# Interface mutations in a minibinder against a Fusobacterium CRISPR-associated protein

The surface covered by the binder on its target, a CRISPR-associated protein from Fusobacterium, centred on a helix bearing a tryptophan and a tyrosine. Loops with acidic residues bordered this helix, and further tyrosines lay on a nearby strand and at the end of the chain. The binder, 67 residues long, met this surface with two helices and a loop. Nothing described here was made or assayed, and all structures and effects on binding were computed.

Target sequence: MKKIILLFSHTLTEPQIKELKEEWNCNEIIYMPDELKSKWMGVTDDIDINQFKKFLLDNLQKGDYVLIQGEWGLTYNMINFAKKNNFIPLYAGTIRKVTEYKEGDKVIKNSVFSHTKFKKY

Starting binder sequence: DELERMLRMFKRDWRDAGRDVRLVPRGDTVTVTVTAPDGRTFTETFRRGDDQDDAIRRLMELQDQAQ

Modelled complex:
Amino acid sequence: MKKIILLFSHTLTEPQIKELKEEWNCNEIIYMPDELKSKWMGVTDDIDINQFKKFLLDNLQKGDYVLIQGEWGLTYNMINFAKKNNFIPLYAGTIRKVTEYKEGDKVIKNSVFSHTKFKKY
Amino acid sequence: DELERMLRMFKRDWRDAGRDVRLVPRGDTVTVTVTAPDGRTFTETFRRGDDQDDAIRRLMELQDQAQ
């Protein structure tokens, strides 16, 4: 069974956890410690990305997963780091659902983004 | 913004590795051209407002093509 680190701002839903187990052979989910998560979410130009790299190296083996979704530059950098170390970087694929309803003579459209499946970078 | 920051990091990484890379901004877009070791060039255009997952995937594909 494989592990996954979440470089990700949200807690996984039950369907996402089920997908990891059934489709990705993955049953161990590793969340960032609160201090590290705060840095991931509050990215500055001064960020020391080596903290995230060490977190992956300390917890993952070759072929394990990392879900990466955050600030664009940080995400890009961590994808390359993951690939270099034979970790498998993933993202959460979504689909846009549009609902329409009428309010008087107007048509109102809402967009909701729903998880479809995890995808490899 | 985040797109520009990502592309600056990409440019830095490629130049640090001794590889040719050009970024040409024009209005809402940045066109990125990389050169493979065999001399072939690969080009991708990024637009402010692009979906993040798609933009990063396209950047990774550009990087892979130029290996």
């Amino acid at each position: 069974m494989k592990k996954i680190i979440l470089l990700f701002s949200h807690t996984l839903t039950e369907p996402q956890i089920k997908e990891l187990k059934e489709e990705w052979n993955c049953n161990e989910i590793i969340y960032m410690p609160d201090e590290l998560k705060s840095k991931w979410m509050g990215v500055t130009d001064d960020i020391d990305i080596n903290q995230f790299k060490k977190f992956l190296l300390d917890n993952l083996q070759k072929g394990d997963y990392v879900l990466i979704q955050g600030e664009w530059g940080l995400t890009y950098n961590m994808i390359n780091f993951a690939k270099k170390n034979n970790f498998i970087p993933l993202y959460a694929g979504t689909i846009r659902k549009v609902t329409e309803y009428k309010e008087g003579d107007k048509v109102i459209k809402n967009s909701v983004f729903s998880h479809t499946k995890f995808k490899k970078y | 913004d985040e797109l520009e920051r990502m592309l600056r990091m990409f440019k830095r990484d490629w130049r640090d590795a001794g590889r040719d890379v050009r970024l040409v901004p024009r209005g809402d877009t940045v066109t990125v051209t990389v050169t493979a070791p065999d001399g072939r060039t690969f080009t991708e255009t990024f637009r402010r407002g692009d979906d993040q997952d798609d933009a990063i995937r396209r950047l990774m594909e550009l990087q892979d093509q130029a290996q």

Each design was derived from, and compared with, the best design up to that point, called the template. All mutations were in the binder.

## 1. p.Glu2Gln + p.Asp53Pro

With p.Glu2Gln + p.Asp53Pro, predicted affinity rose, and both mutations entered the template. In helix 1 of the binder, Glu2 had rested against target Glu71 and Trp72 and hydrogen-bonded to the Trp72 backbone, at the price of bringing two negative charges together. Gln2 kept those contacts without the charge. In helix 2, Pro53 lay against target Tyr91, as the aspartate had. Relief of repulsion was a plausible cause, although proline also often suits the start of a helix, and the two contributions could not be separated.

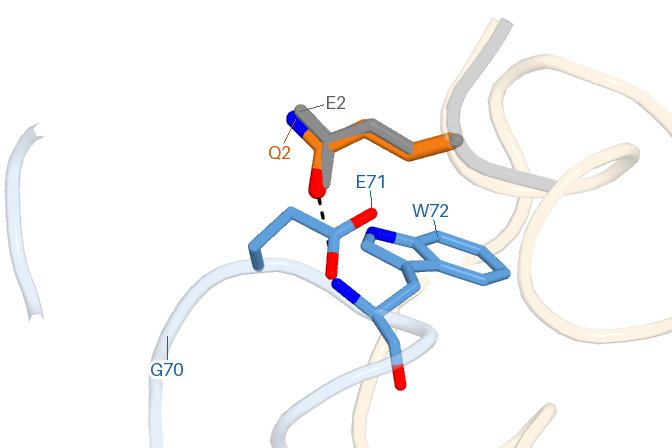
The p.Glu2Gln site, with the old side chain in gray, the new one in orange, and target Gly70, Glu71 and Trp72 in blue. The close-ups each come from a single predicted structure, whose polar contacts are dashed; a bond that most other predictions lack is treated as absent in the text.

## 2. p.Leu59Gln + p.Met60Arg

The pair p.Leu59Gln + p.Met60Arg was predicted to weaken binding and was not retained. Both hydrophobic residues of binder helix 2 had contacted target Tyr76, with Met60 also reaching Ile79. Gln59 stayed against Tyr76, whereas Arg60 left it, kept Ile79 and hydrogen-bonded to target Asn80, while lying against the like-charged target Lys83. Binder Gln63 lost its own bond to Asn80, and binder Met6 lost contact with target Gly73. Repulsion and poorer nonpolar cover of Tyr76 may have outweighed the new hydrogen bond.

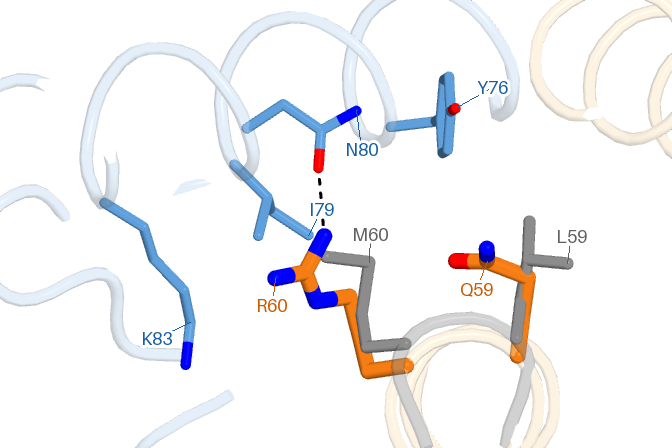
Mutations p.Leu59Gln + p.Met60Arg beside target Tyr76, Ile79, Asn80 and Lys83.

## 3. p.Gln2Lys + p.Gln52Glu

After p.Gln2Lys + p.Gln52Glu, the modelled interaction became much weaker, and the template stood. Binder Lys2 still touched target Trp72 but lost the backbone hydrogen bond and the contact with target Glu71, forming no salt bridge despite its complementary charge. In the binder loop, Glu52 also remained on Trp72 but lacked the bond that Gln52 had made to the backbone of target Gly70. Replacing two amides with charged groups thus removed two backbone bonds, though either mutation could have accounted for most of the decline.

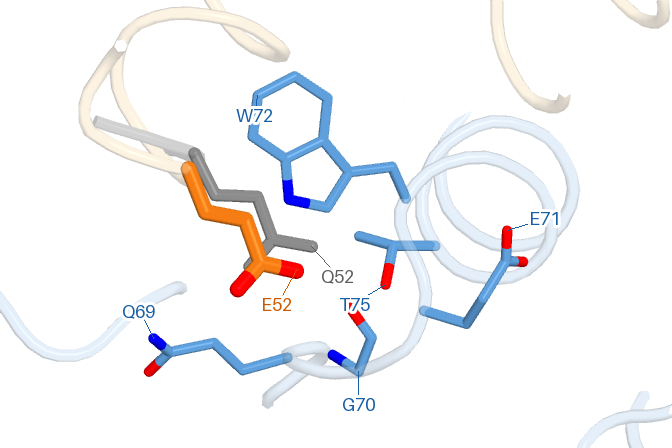
The p.Gln52Glu site with target Gln69, Gly70, Glu71, Trp72 and Thr75.

## 4. p.Met9Val + p.Phe10Tyr

The mutations p.Met9Val + p.Phe10Tyr lowered predicted affinity sharply and were discarded. From binder helix 1, Met9 had extended across target Gly73, Tyr76 and Asn77, but the shorter valine only grazed Asn77. Tyr10 met Tyr76 as the phenylalanine had, while the hydrogen bond to Tyr76 passed from binder Asp13 to binder Gln63. Lost packing at position 9, together with valine's low helix propensity, offered a likely explanation, without excluding a cost from the added hydroxyl at position 10.

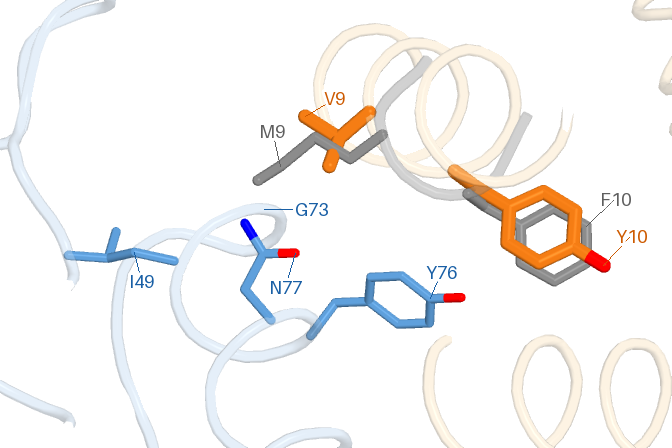
Mutations p.Met9Val + p.Phe10Tyr near target Gly73, Tyr76 and Asn77.

## 5. p.Asp13Glu + p.Leu59Tyr

Combining p.Asp13Glu + p.Leu59Tyr was predicted to weaken binding greatly, so neither was kept. Binder Glu13 preserved the hydrogen bond to target Tyr76, but Tyr59 scarcely met the ring on which the leucine had rested. Elsewhere, binder Gln2 lost target Glu71 and its bond to the Trp72 backbone, and binder Met6 lost target Gly73. In helix 2, Pro53, Ile56 and Gln63 gained contacts with target Tyr121, Trp72 and Tyr76, respectively. Such scattered changes suggested that the larger side chains had shifted the binder at the expense of helix 1.

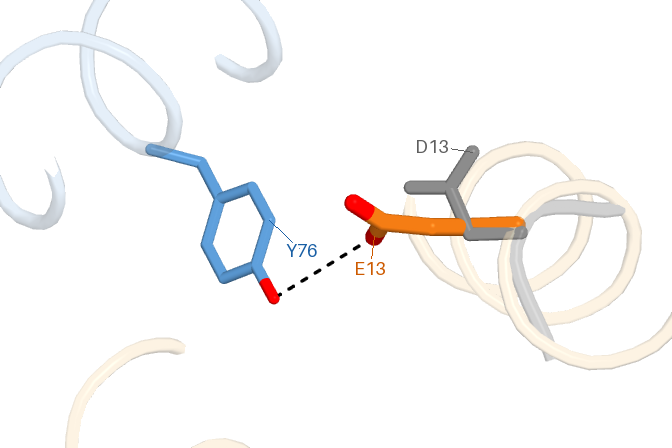
The p.Asp13Glu site and target Tyr76, with the old binder superimposed on the new pose.

## 6. p.Gln2Asn

With p.Gln2Asn alone, predicted affinity fell, and glutamine stayed in the template. Binder Asn2 retained contact with target Trp72 but reached neither its backbone nor target Glu71, and binder Arg5 also stopped packing against Glu71. Asparagine carries the same amide on a chain one methylene shorter, so the result implied that position 2 needed sufficient reach to place its hydrogen-bonding group.

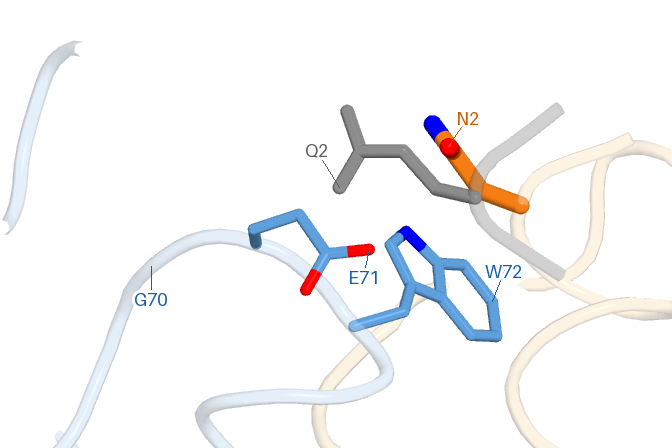
Mutation p.Gln2Asn next to target Gly70, Glu71 and Trp72.

## 7. p.Gln52Ser

The loop mutation p.Gln52Ser made the modelled interaction stronger and was carried forward. Serine gave up the bond to the backbone of target Gly70 and only brushed target Trp72, while binder Gln2 and Met6 lost their contacts with target Glu71 and Gly73. In exchange, binder Asp54 packed against and hydrogen-bonded to target Tyr91 and formed a salt bridge with target Lys119.

The smaller residue may have let the start of helix 2 settle against the target's strands. The Gly70 bond was evidently dispensable here, which made its loss alone an unconvincing explanation for design 3.

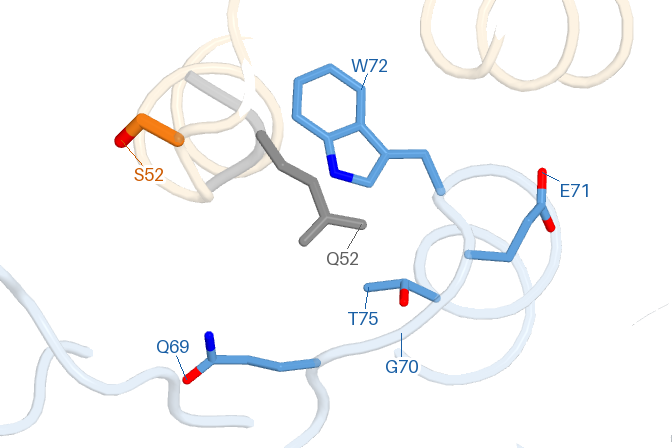
The p.Gln52Ser site among target Gln69, Gly70, Glu71, Trp72 and Thr75.

## 8. p.Met60Leu

Predicted affinity for the p.Met60Leu design fell steeply, and methionine was retained. Leucine touched the same target residues as Met60 did in this template, namely Tyr76, Ile79 and Tyr121, so the local contacts did not explain the loss. Farther away, binder Pro53 left target Tyr91, binder Asp54 lost its bond to that residue, and binder Gln63 replaced Asp13 as the hydrogen-bond partner of Tyr76. A flexible, unbranched side chain possibly seated helix 2 in a way that leucine could not.

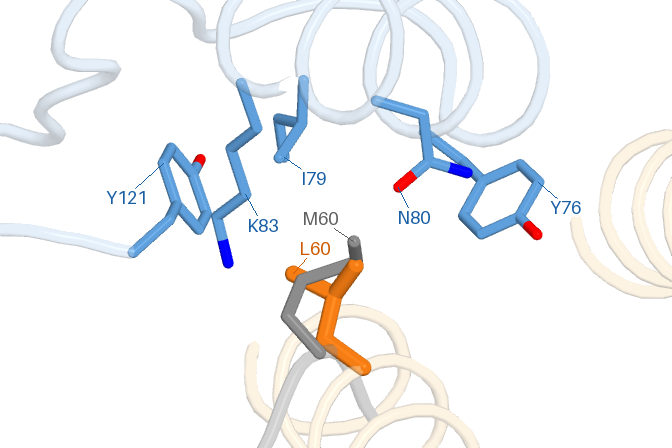
Mutation p.Met60Leu with target Tyr76, Ile79, Asn80, Lys83 and Tyr121.

## 9. p.Phe10Tyr + p.Ile56Asn

Together, p.Phe10Tyr + p.Ile56Asn were predicted to weaken binding severely and were dropped. In the template, Phe10 lay against target Tyr76, and Ile56 against target Trp72, Thr75 and Tyr121. The mutant could not be placed reliably on the target, leaving its contacts unknown. A polar amide would probably suit the largely aromatic surroundings of position 56 poorly. However, Tyr10 had also been present in the large decline of design 4 and may have contributed to both.

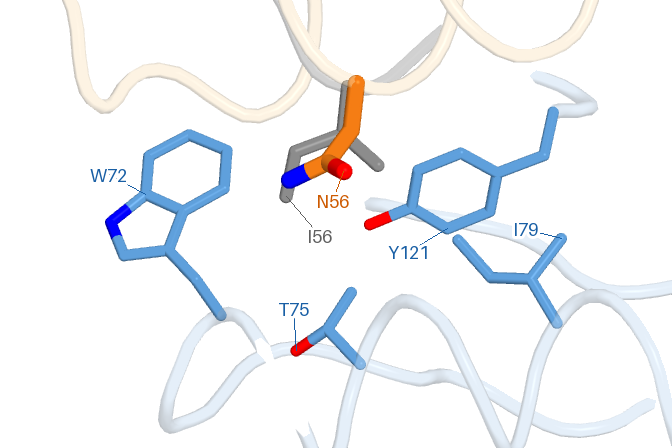
The p.Ile56Asn site with target Trp72, Thr75, Ile79 and Tyr121.

## 10. p.Lys11Arg

The p.Lys11Arg mutation left predicted affinity essentially unchanged, and the template kept lysine. Neither side chain at this helix 1 position made a persistent contact with the target, although binder Asp13 gained packing against target Tyr76. The result was consistent with a charge-preserving exchange outside the interface.

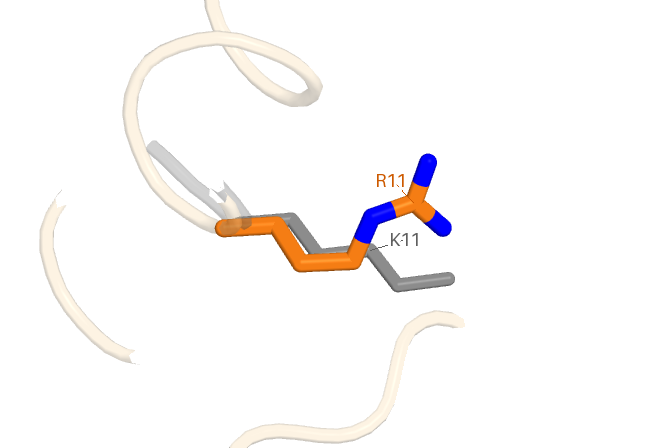
Mutation p.Lys11Arg, with no target residue near enough to be shown.

## 11. p.Ser52Trp + p.Ile56Trp

With p.Ser52Trp + p.Ile56Trp, the modelled interaction grew far weaker, and the design was set aside. Where serine had hardly met the target, binder Trp52 contacted Trp72, Thr75, Tyr76 and Tyr121 and hydrogen-bonded to the last. Binder Trp56 kept Tyr121 but exchanged Trp72 and Thr75 for target Tyr76 and Ile79, and binder Gln2 regained target Glu71. Meanwhile, binder Asp54 lost all its interactions with target Tyr91 and Lys119. The bulky rings may have propped helix 2 away from the strands, a cost that their added contacts did not repay.

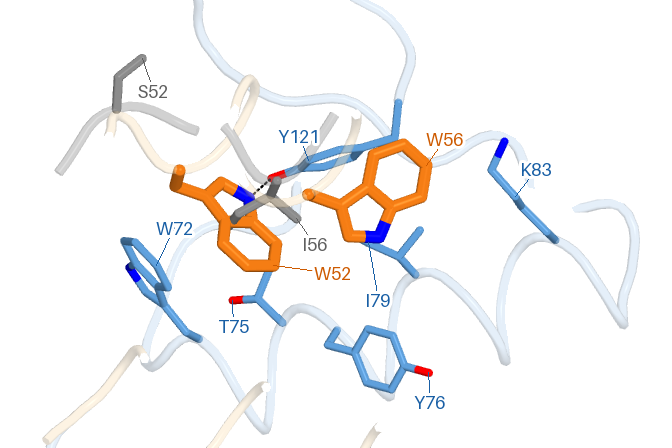
Mutations p.Ser52Trp + p.Ile56Trp alongside target Trp72, Thr75, Tyr76, Ile79 and Tyr121.

## 12. p.Arg5Gln + p.Phe10Leu

Introducing p.Arg5Gln + p.Phe10Leu caused a large fall in predicted affinity, leaving the template as it was. Binder Arg5 had formed salt bridges with target Asp45 and Glu71 and lain against Glu71 and Gly73, whereas the shorter, neutral glutamine made no lasting contact. Leu10 still met target Tyr76, and binder Gln63 gained a bond to it, but binder Leu59 and Met60 lost contact with target Tyr76 and Tyr121, respectively. Lost charge pairing with the acidic loops seemed the simplest explanation, though removal of the ring at position 10 could also have mattered.

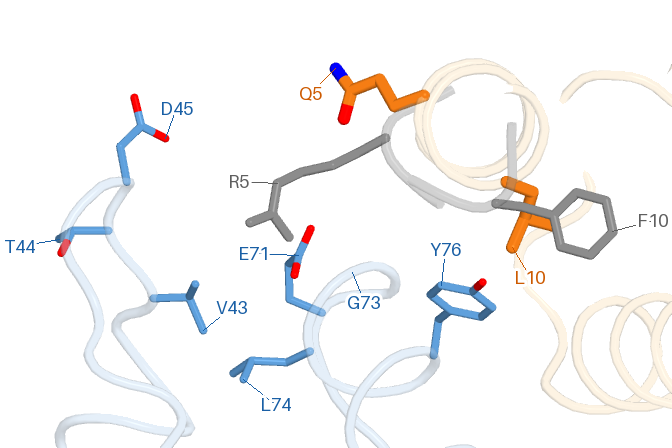
Mutations p.Arg5Gln + p.Phe10Leu with target residues including Asp45, Glu71, Gly73 and Tyr76.

## 13. p.Leu3Val

After p.Leu3Val, the modelled interaction was about as strong as before, and the mutation was not adopted. Both leucine and valine rested against target Trp72 from the beginning of binder helix 1. This contact appeared to tolerate a smaller, differently branched hydrophobic residue.

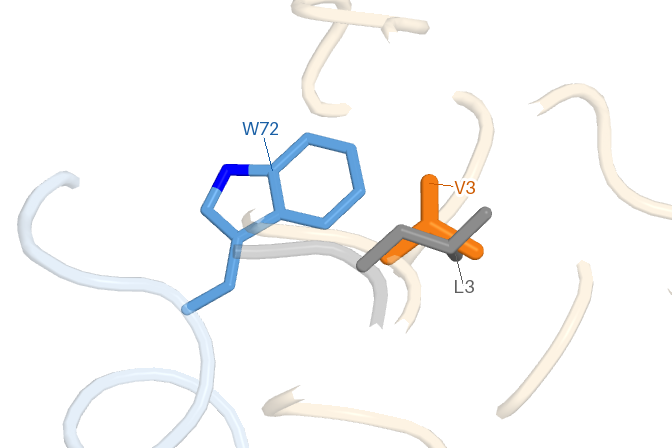
The p.Leu3Val site beside target Trp72.

## 14. p.Leu59Arg

On its own, p.Leu59Arg was predicted to weaken binding drastically, and leucine remained. Binder Leu59 had packed against target Tyr76, but no dependable arrangement of the complex emerged with arginine. A long, charged side chain probably fitted this site poorly. Together with the glutamine of design 2 and the tyrosine of design 5, each accompanied by another mutation, the result pointed to a preference for a medium-sized aliphatic residue.

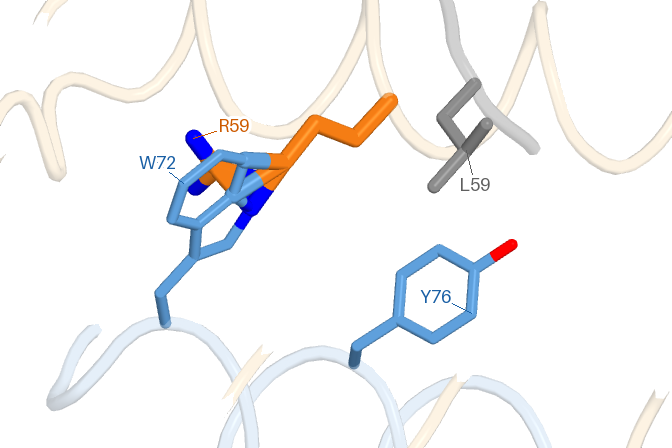
Mutation p.Leu59Arg near target Trp72 and Tyr76.

## 15. p.Met9Leu + p.Trp14Gln

The pair p.Met9Leu + p.Trp14Gln was predicted to strengthen binding, and both joined the template. Binder Leu9 preserved methionine's contacts with target Gly73 and Tyr76, which valine had lost in design 4. Binder Trp14 had made no stable contact with the target, and Gln14 only skimmed Tyr76. Binder Asp13 gained packing against Tyr76, but the same gain had brought no benefit in design 10. The contacts therefore did not clearly explain the improvement, and neither mutation could be credited alone.

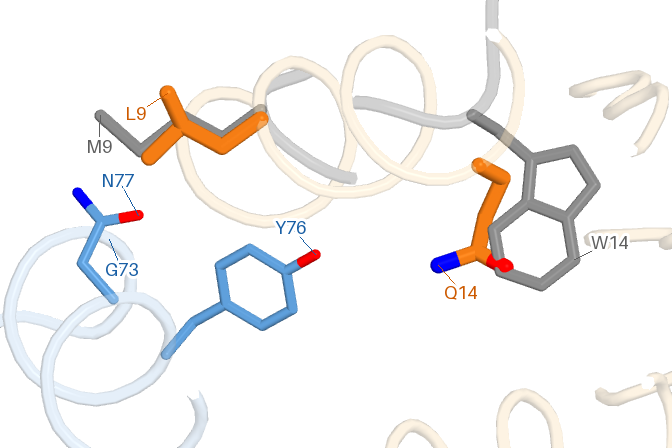
Mutations p.Met9Leu + p.Trp14Gln with target Gly73, Tyr76 and Asn77.

## 16. p.Leu9Trp + p.Gln63Ala

With p.Leu9Trp + p.Gln63Ala, predicted affinity fell far below that of the template, which was retained. Binder Trp9 contacted target Tyr76 and Asn77 but no longer covered Gly73, and Ala63 could not make glutamine's hydrogen bond to target Asn80. Binder Asp54 also lost its packing against target Tyr91 and its salt bridge to target Lys119. An oversized residue at position 9, the missing polar contact at position 63, or both could have been responsible.

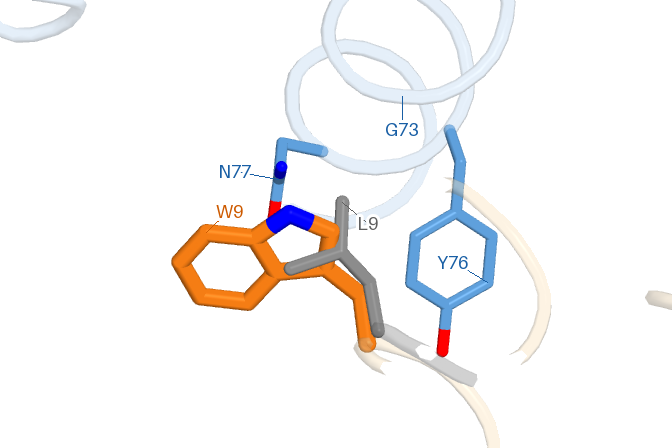
The p.Leu9Trp site with target Gly73, Tyr76 and Asn77.

## The resulting binder and the preferences of the target

Design 15 was the best overall, with a predicted affinity far above that of the starting binder and a confidently modelled interface. It carried p.Glu2Gln + p.Met9Leu + p.Trp14Gln + p.Gln52Ser + p.Asp53Pro.

Final binder sequence: DQLERMLRLFKRDQRDAGRDVRLVPRGDTVTVTVTAPDGRTFTETFRRGDDSPDAIRRLMELQDQAQ

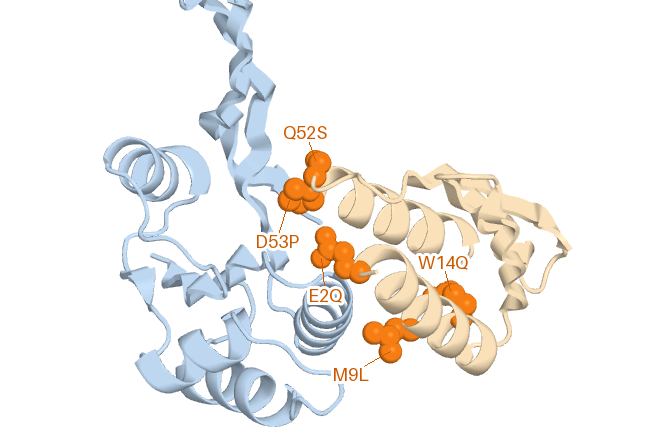
The whole final complex, with the target in pale blue, the binder in pale orange and the side chains that differ from the start as orange spheres.

The predictions favored a closely fitted hydrophobic face over target Trp72 and Tyr76. Binder Leu3, Met6, Ala55 and Ile56 covered the tryptophan, while Met6, Leu9, Phe10, Leu59 and Met60 surrounded the tyrosine. Single mutations supported leucine over arginine at position 59 and methionine over leucine at 60, whereas position 3 accepted valine. Support for leucine at 9, phenylalanine at 10 and isoleucine at 56 came only from paired mutations.

Around this core, the favored binder had a neutral glutamine at position 2 reaching the backbone of target Trp72, and an arginine at 5 paired with target Glu71. Its Asp13 and Gln63 hydrogen-bonded to target Tyr76 and Asn80, respectively. With a small serine at 52, binder Pro53, Asp54 and Arg57 engaged target Tyr91, and Asp54 paired with target Lys119.

The predictions disfavored designs that placed like charges beside target Glu71 or Lys83, shortened position 2, removed the charge at 5, or put polar residues at 56, 59 or 60. They also went against designs with large aromatic residues at 9, 52, 56 or 59, even where these added contacts, suggesting that this surface rewarded side chains of fitting size more than bulk.